# Designing a minibinder against PACRG-like protein

The target is PACRG-like protein.

Target sequence: MSSGTQMKAKTAAQKSKTSSPLPCSPEPAIKPQPKPSDKLNPKTIDPFAAPSRTSAFAATYAKGGIPCRLMHGSVKHRLHWECPPETVPFDPLLVTLAEGLRETKHPYTFVSKEGFKELLLTEGADEKAIPLLPRLVPVLKAALAHSDDEVFERGLDAVVQLSAAVGPSLNDHLKHLLTNLARRLMDKKFREKITVALQKLEQYGGKTTVTIIKSKIPTYCSVFP

Starting binder: QEKEEEIRDLRRLIRMYRRALRKLQRKLAKAKGNSKEARELREDIRFVRRFIRALERELAALQ

Co-folded model of the target and the binder:
Amino acid sequence: MSSGTQMKAKTAAQKSKTSSPLPCSPEPAIKPQPKPSDKLNPKTIDPFAAPSRTSAFAATYAKGGIPCRLMHGSVKHRLHWECPPETVPFDPLLVTLAEGLRETKHPYTFVSKEGFKELLLTEGADEKAIPLLPRLVPVLKAALAHSDDEVFERGLDAVVQLSAAVGPSLNDHLKHLLTNLARRLMDKKFREKITVALQKLEQYGGKTTVTIIKSKIPTYCSVFP
Amino acid sequence: QEKEEEIRDLRRLIRMYRRALRKLQRKLAKAKGNSKEARELREDIRFVRRFIRALERELAALQ
């Protein structure tokens, strides 16, 4: 029989705080910082350079300024948007996502490429993206000039996605991007992918795109009637 | 002017492809004569030579 009812345990004593019951749930050990040997790996960010060369994408991502994130726990990677992407302003986000195409670390690579793609697939994307072309094109050009093949490939995909969204409005900017595609045609690894991308640029940009492409890639042959 | 920029761009591409051609020719000189590598290098050299000639024609048309 409990006798706890009698007591003046209800007296307003007092209260030292109850002690904290349990430590916080254990987190996995934080991964070690990059070691000096990591800077010999060409795909590893140089630990001595990384803090002074944080991109606008990485800085914005760290502050929670990217309104989409990798869906956790899924077998298949997906983006989760905090608000419907068709409601999201493109300035500066689309430019920031394009800057993230040069990132080489997960999840930056996924969030930047998929976020850029999904914004450009929204209704009205052309009206939102066209004013940003002078800022987007230099960033995409830098991705196409990058020494990392995966960065080049994401940059190429992004140019095609931009072309699909804005159509002929890209034409005045296209020759600057084409120089960096022409440079990579010597790489057998990318020759077919670049050729397919050029065909898509013609499809989306219209017939005048053939003349523009040939100004830098004179061996290009149109496949459209 | 826009024409001058195009000329500069074509010249840069031609120089880059000429350097690439020399690199491919050096690799071919070291490759075994009938190997898969040698055949692929010859194909790459043909592509690069054709591309350089096409760029040179474009450059000449602007001048």

All structures and effects described here come from a computational model and, however plausible, have not been verified by experiment.

## Contacts along both binder helices

The first mutant carries E2D, E6D, F51V and L55K. On the binder's first helix, Glu2 grazes target Lys175 and Glu6 forms a salt bridge with it. On the second, Phe51 rests against target Leu185, Ile217, Pro218 and Thr219, and Leu55 against Pro218. Does this mutant bind less well than the baseline, the best design so far?

Prediction: Yes, less well, so the starting design remains the baseline. The model cannot place the mutant reliably. Shrinking Phe51 and putting a charge beside Pro218 may both spoil nonpolar packing.

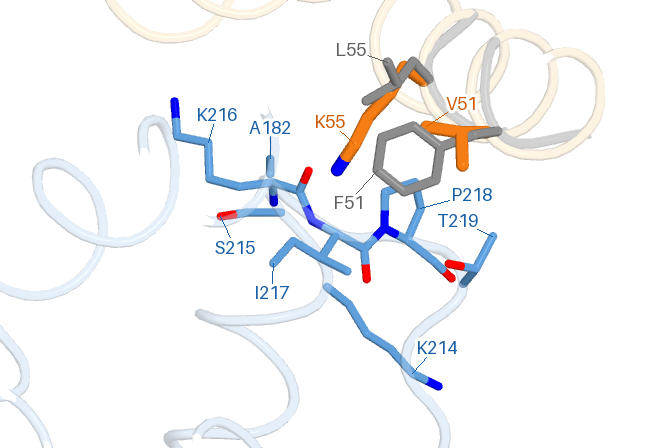
F51V and L55K, overlaid on the earlier pose near target Ile217, Pro218 and Thr219, with old side chains gray, new ones orange and target residues blue. Only one of the repeated predictions is pictured each time, with dashes for its possible hydrogen bonds; the discussion ignores those that don't recur across predictions.

Next come E6A and D9S, at binder residues that form salt bridges with target Lys175 and Lys216, respectively. Does the mutant lose or gain affinity?

Prediction: It loses affinity and is dropped. No dependable pose emerges, plausibly because neither new side chain can offset a lysine's charge.

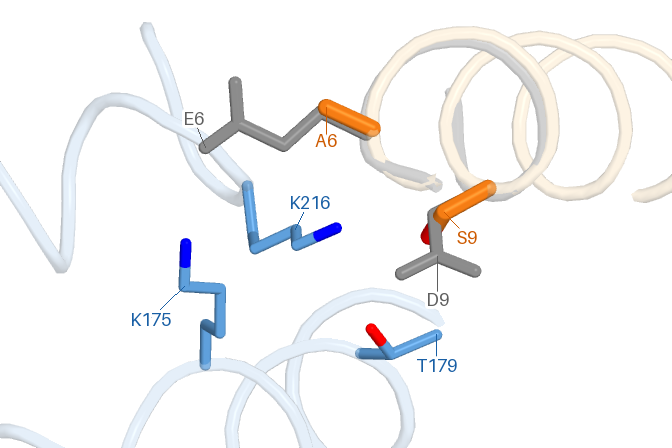
E6A and D9S, overlaid on the earlier pose beside target Lys175, Thr179 and Lys216.

Consider E6T, L10M, E40G and E43R. Binder Glu6 pairs with target Lys175, Leu10 brushes Ser215, and Glu40 and Glu43 lie at the fringe of Lys188. After these mutations, does the binder hold on more or less tightly?

Prediction: Less tightly, it seems, and the baseline stands. The pose is uncertain. Removing acids and adding an arginine probably suits this lysine-rich surface poorly.

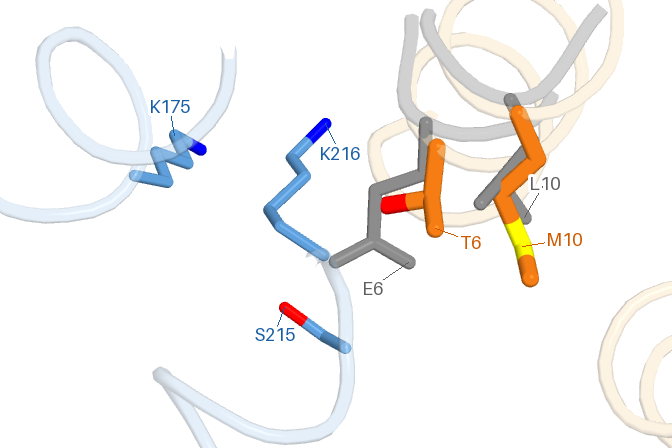
E6T and L10M, with target Lys175, Ser215 and Lys216.

Another mutant combines E5L and L13F. Binder Glu5 has no lasting contact, while Leu13 sits against target Thr179 and Ala182. Is binding enhanced?

Prediction: No, it is diminished, and neither mutation is kept. There is no trustworthy pose to inspect, but a phenyl ring may be too bulky this close to the target helix.

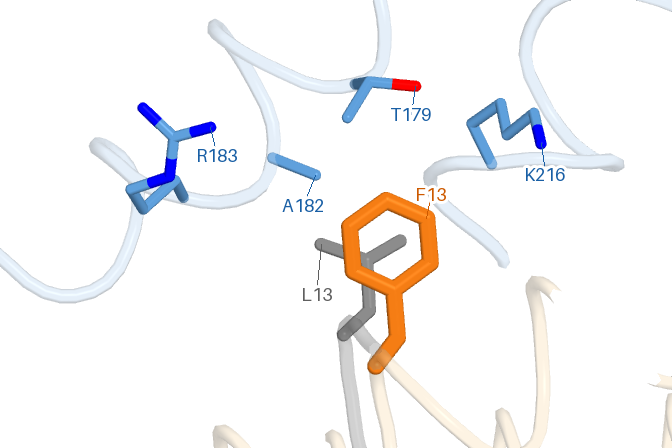
L13F, with target Thr179, Ala182, Arg183 and Lys216.

Now take L13I, Y17H, A20V and F51L. Binder Leu13 touches target Thr179 and Ala182, and Ala20 touches Met186. Tyr17 lies against Ala182 and Met186 and hydrogen-bonds to their backbone, while Phe51 covers Leu185 and the Ile217–Thr219 loop. Would one expect weaker binding?

Prediction: Yes, weaker binding is expected, so the baseline is unchanged. The mutant finds no convincing position. Smaller side chains at 17 and 51 could leave gaps, though no single mutation can be blamed.

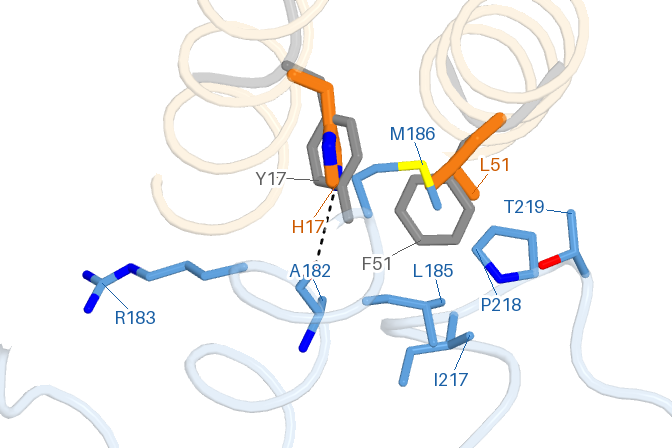
F51L and Y17H, with target Ala182, Leu185, Met186 and the Ile217–Thr219 loop.

## The second helix, from target Arg191 to Pro218

F47Y adds a hydroxyl to a binder ring that lies against target Leu185 and Arg191. Does this mutant bind less well than the baseline?

Prediction: Yes, less well, and Phe47 stays. The pose becomes unreliable, perhaps because the hydroxyl finds neither room nor a hydrogen-bonding partner.

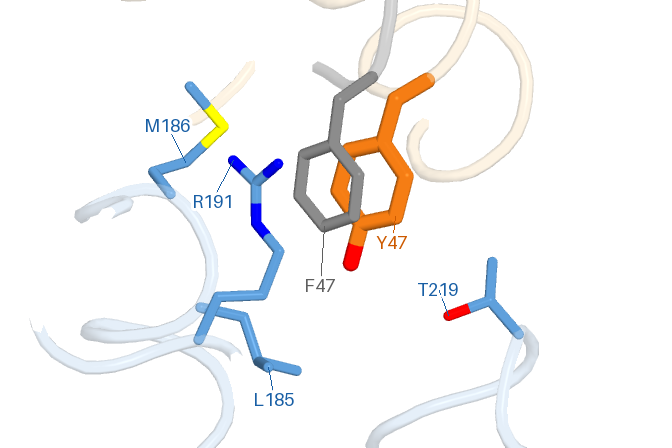
F47Y, with target Leu185, Met186, Arg191 and Thr219.

E58R reverses the charge of a binder residue that only skims target Lys214 and Pro218. Is affinity lost or gained?

Prediction: Much affinity is gained, and this mutant becomes the baseline. Arg58 settles against target Ser215, although the salt bridges from binder Glu6 to Lys175 and Asp44 to Lys188 disappear. Arginine's reach may help, but the contacts do not explain so large a gain.

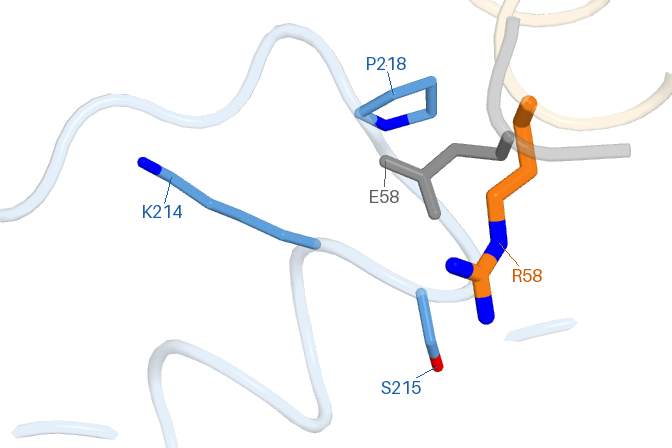
E58R, with target Lys214, Ser215 and Pro218.

E40A and F47W come together. Binder Glu40 grazes target Lys188, and Phe47 leans on Leu185 and Arg191. Does the binder now hold on more or less tightly?

Prediction: Less tightly, it appears, so both are discarded. Ala40 and Trp47 keep the same neighbors, leaving the cause unclear. The larger ring may fit less comfortably, or the acid may be missed.

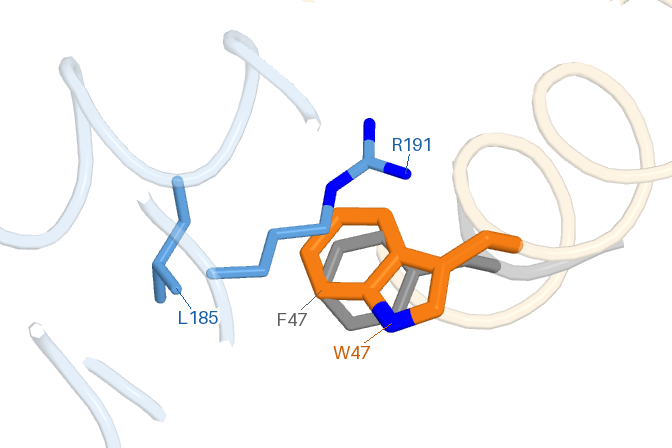
F47W, with target Leu185 and Arg191.

## Around target Met186 and the neighboring loop

The next mutant has E6D, M16F, Y17W and L24F. In the baseline, binder Glu6 just reaches target Ser215, and Met16 lies against Arg183 and Met186. Tyr17 touches Met186 and hydrogen-bonds to the backbone of Ala182 and Met186, while Leu24 has no stable contact. Is binding enhanced?

Prediction: Yes, greatly, and all four mutations enter the baseline. Asp6 forms salt bridges with target Lys175 and Lys216, and Phe16 keeps the methionine's partners. Trp17 retains the Ala182 hydrogen bond and covers Leu185 and Met186, while Phe24 still makes no lasting contact.

Elsewhere, binder Asp9 packs against target Thr179 and Lys216, Asp44 trades packing on Lys188 for a salt bridge, and Phe47 leaves Leu185. Better charge pairing and broader aromatic coverage may both contribute, but their shares cannot be separated.

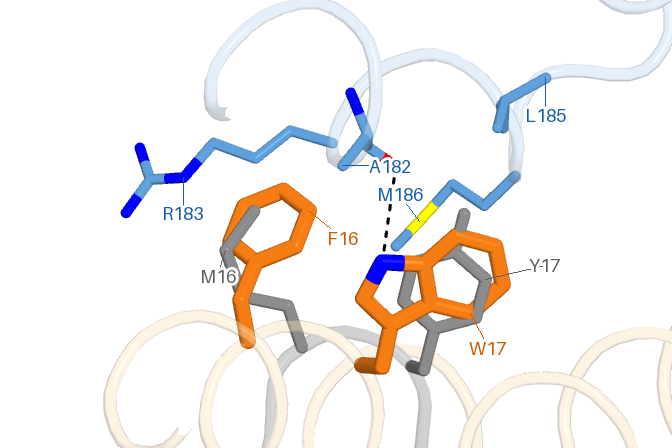
Y17W and M16F, with target Ala182, Arg183, Leu185 and Met186.

L55F enlarges a binder residue that rests on target Pro218. Would one expect it to bind less well?

Prediction: Yes, far weaker binding is expected, and Leu55 is retained. Phe55 still meets Pro218, but binder Phe51 loses target Ile217, and Asp44 loses its salt bridge with Arg191. The extra bulk may shift the second helix.

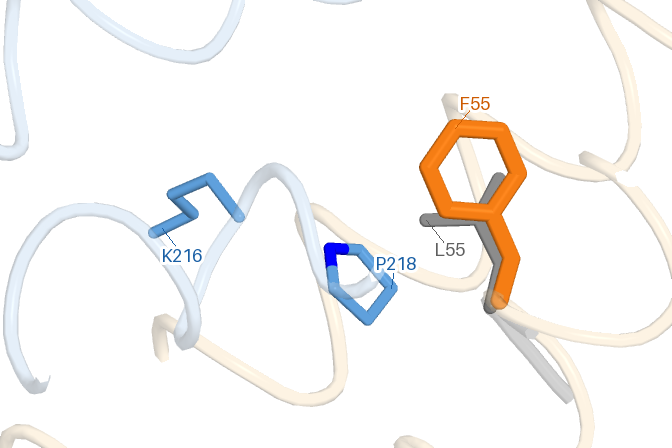
L55F, with target Lys216 and Pro218.

## The surface near target Lys188 and Arg191

Take L13I, E43H, D44G and F47Y. Binder Leu13 touches target Ala182, Glu43 brushes Lys188, Asp44 forms salt bridges with Lys188 and Arg191, and Phe47 lies against Arg191. Does this mutant bind less well than the baseline?

Prediction: Yes, much less well, and it is set aside. Its placement is uncertain. Glycine cannot make the salt bridges of Asp44, and F47Y has already proved unfavorable alone in the model.

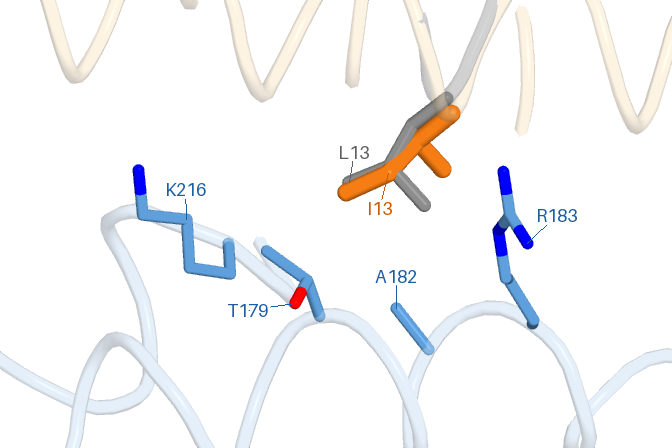
L13I, overlaid on the earlier pose beside target Thr179, Ala182, Arg183 and Lys216.

Another combination is D9E, D44S, F51V and L55I. Binder Asp9 touches target Thr179 and pairs with Lys216, and Asp44 pairs with Lys188 and Arg191. Phe51 contacts Leu185, Ile217 and Thr219, and Leu55 contacts Pro218. Does affinity fall or rise?

Prediction: It falls sharply, leaving the baseline in place. No reliable pose is found. Losing the charge at 44 and the ring at 51 are plausible causes.

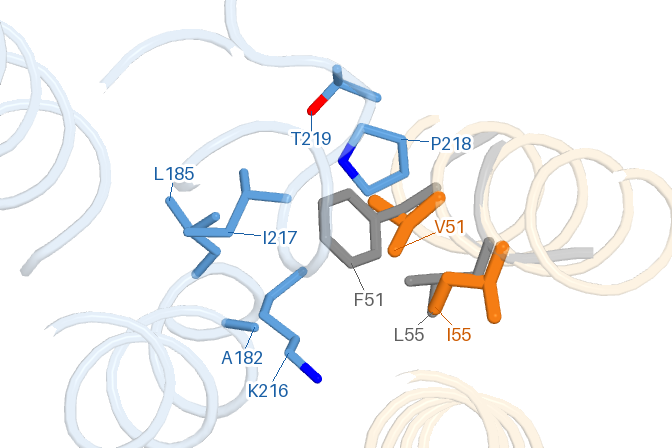
F51V and L55I, overlaid on the earlier pose near target Leu185, Ile217, Pro218 and Thr219.

F47V alone replaces the binder ring that lies against target Arg191. Is the target held more or less tightly?

Prediction: Far less tightly, it seems, so Phe47 remains. The model cannot settle on a pose. Valine is probably too short to cover the arginine's side chain, and the tyrosine and tryptophan mutants suggest that having a ring is not enough.

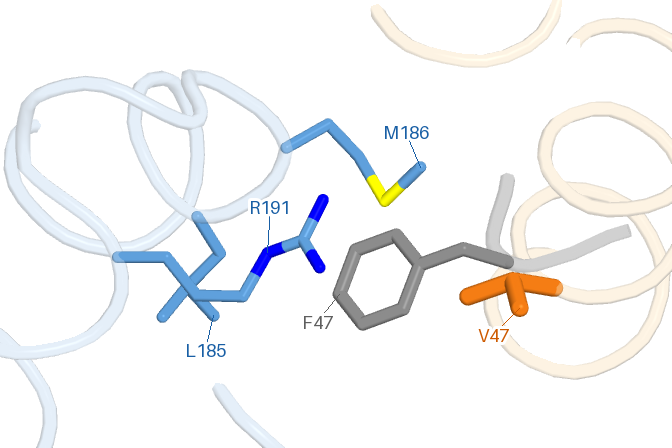
F47V, with target Leu185, Met186 and Arg191.

Now consider A20G and D44E. Binder Ala20 touches target Met186, and Asp44 forms salt bridges with Lys188 and Arg191. Do these mutations enhance binding?

Prediction: Yes, binding is enhanced, and both join the baseline. Glu44 keeps the Arg191 salt bridge and packs along Lys188. Gly20 scarcely touches Met186, which binder Phe24 now reaches. Glycine may make room for that contact, or the longer acid may fit better.

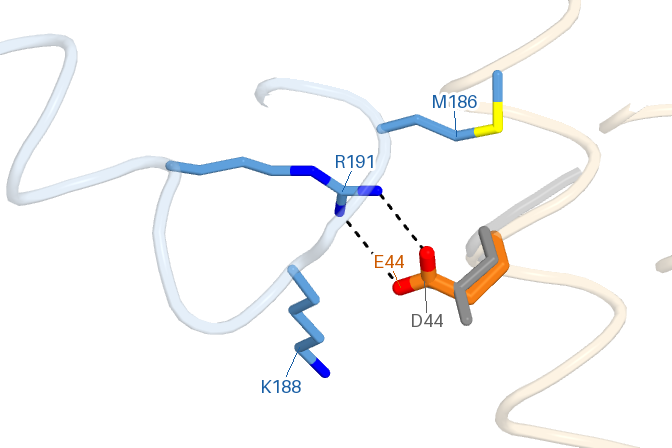
D44E, with target Met186, Lys188 and Arg191.

## Across the binding face

R12D, V48S, A54V and L55F are combined. Binder Arg12 grazes target Arg183, Val48 grazes Met186, and both Ala54 and Leu55 rest on Pro218. Would one expect weaker binding?

Prediction: Yes, weaker, and the mutant is not kept. Asp12 and Ser48 remain marginal. Val54 and Phe55 add contact with target Thr219, while binder Leu10 gains Pro218 and Leu13 gains Arg183. However, Phe16 loses Met186, and Phe51 loses Leu185 and Ile217. As with L55F alone, bulk near Pro218 seems to displace more useful packing.

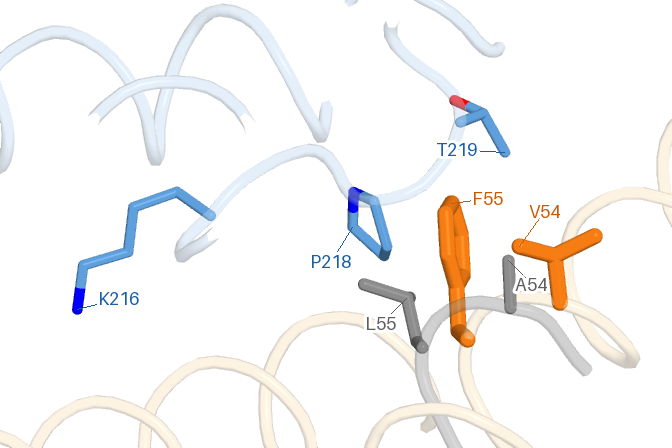
A54V and L55F, with target Lys216, Pro218 and Thr219.

Consider D9L, L13E, F47E and F51N. Binder Asp9 touches target Thr179 and pairs with Lys216, Leu13 meets Ala182, Phe47 meets Arg191, and Phe51 contacts Leu185, Ile217 and Thr219. Does this mutant bind less well than the baseline?

Prediction: Yes, far less well, and it is rejected. No credible pose remains, probably because polar groups replace nonpolar packing residues while a salt bridge is also removed.

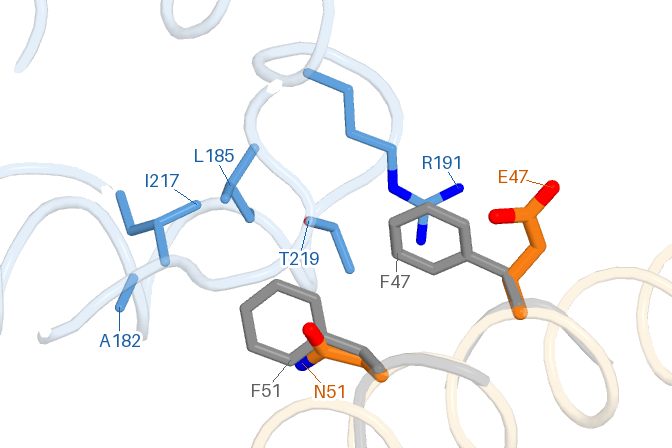
F51N and F47E, overlaid on the earlier pose near target Leu185, Arg191, Ile217 and Thr219.

## The interface as a whole

The best design carries E6D, M16F, Y17W, A20G, L24F, D44E and E58R. It has a confidently modelled interface and is predicted to bind far better than the starting design.

Final binder: QEKEEDIRDLRRLIRFWRRGLRKFQRKLAKAKGNSKEARELREEIRFVRRFIRALERRLAALQ

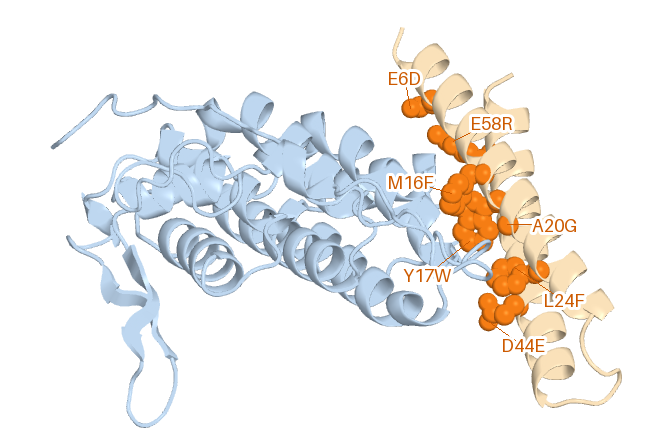
The final complex, with the target pale blue, the binder pale orange and side chains that differ from the start shown as orange spheres.

The predictions favor acids facing the target's basic residues: aspartates at binder positions 6 and 9 for Lys175 and Lys216, and glutamate at 44 for Arg191. They also favor Leu13 against target Ala182, and aromatics at 16, 17 and 24 around target Met186, with glycine at 20. Support for these choices comes from combined mutations.

On the second helix, they favor Phe47 against target Arg191 and Phe51 across Leu185, Ile217 and Thr219. Binder Ala54, Leu55 and Arg58 all meet target Pro218 in the final design, and E58R is the only mutation predicted to help when tested alone.

The model argues against removing the paired acids, replacing Phe47, shrinking Phe51, putting polar groups at nonpolar packing sites or crowding target Pro218 with phenylalanine at 55.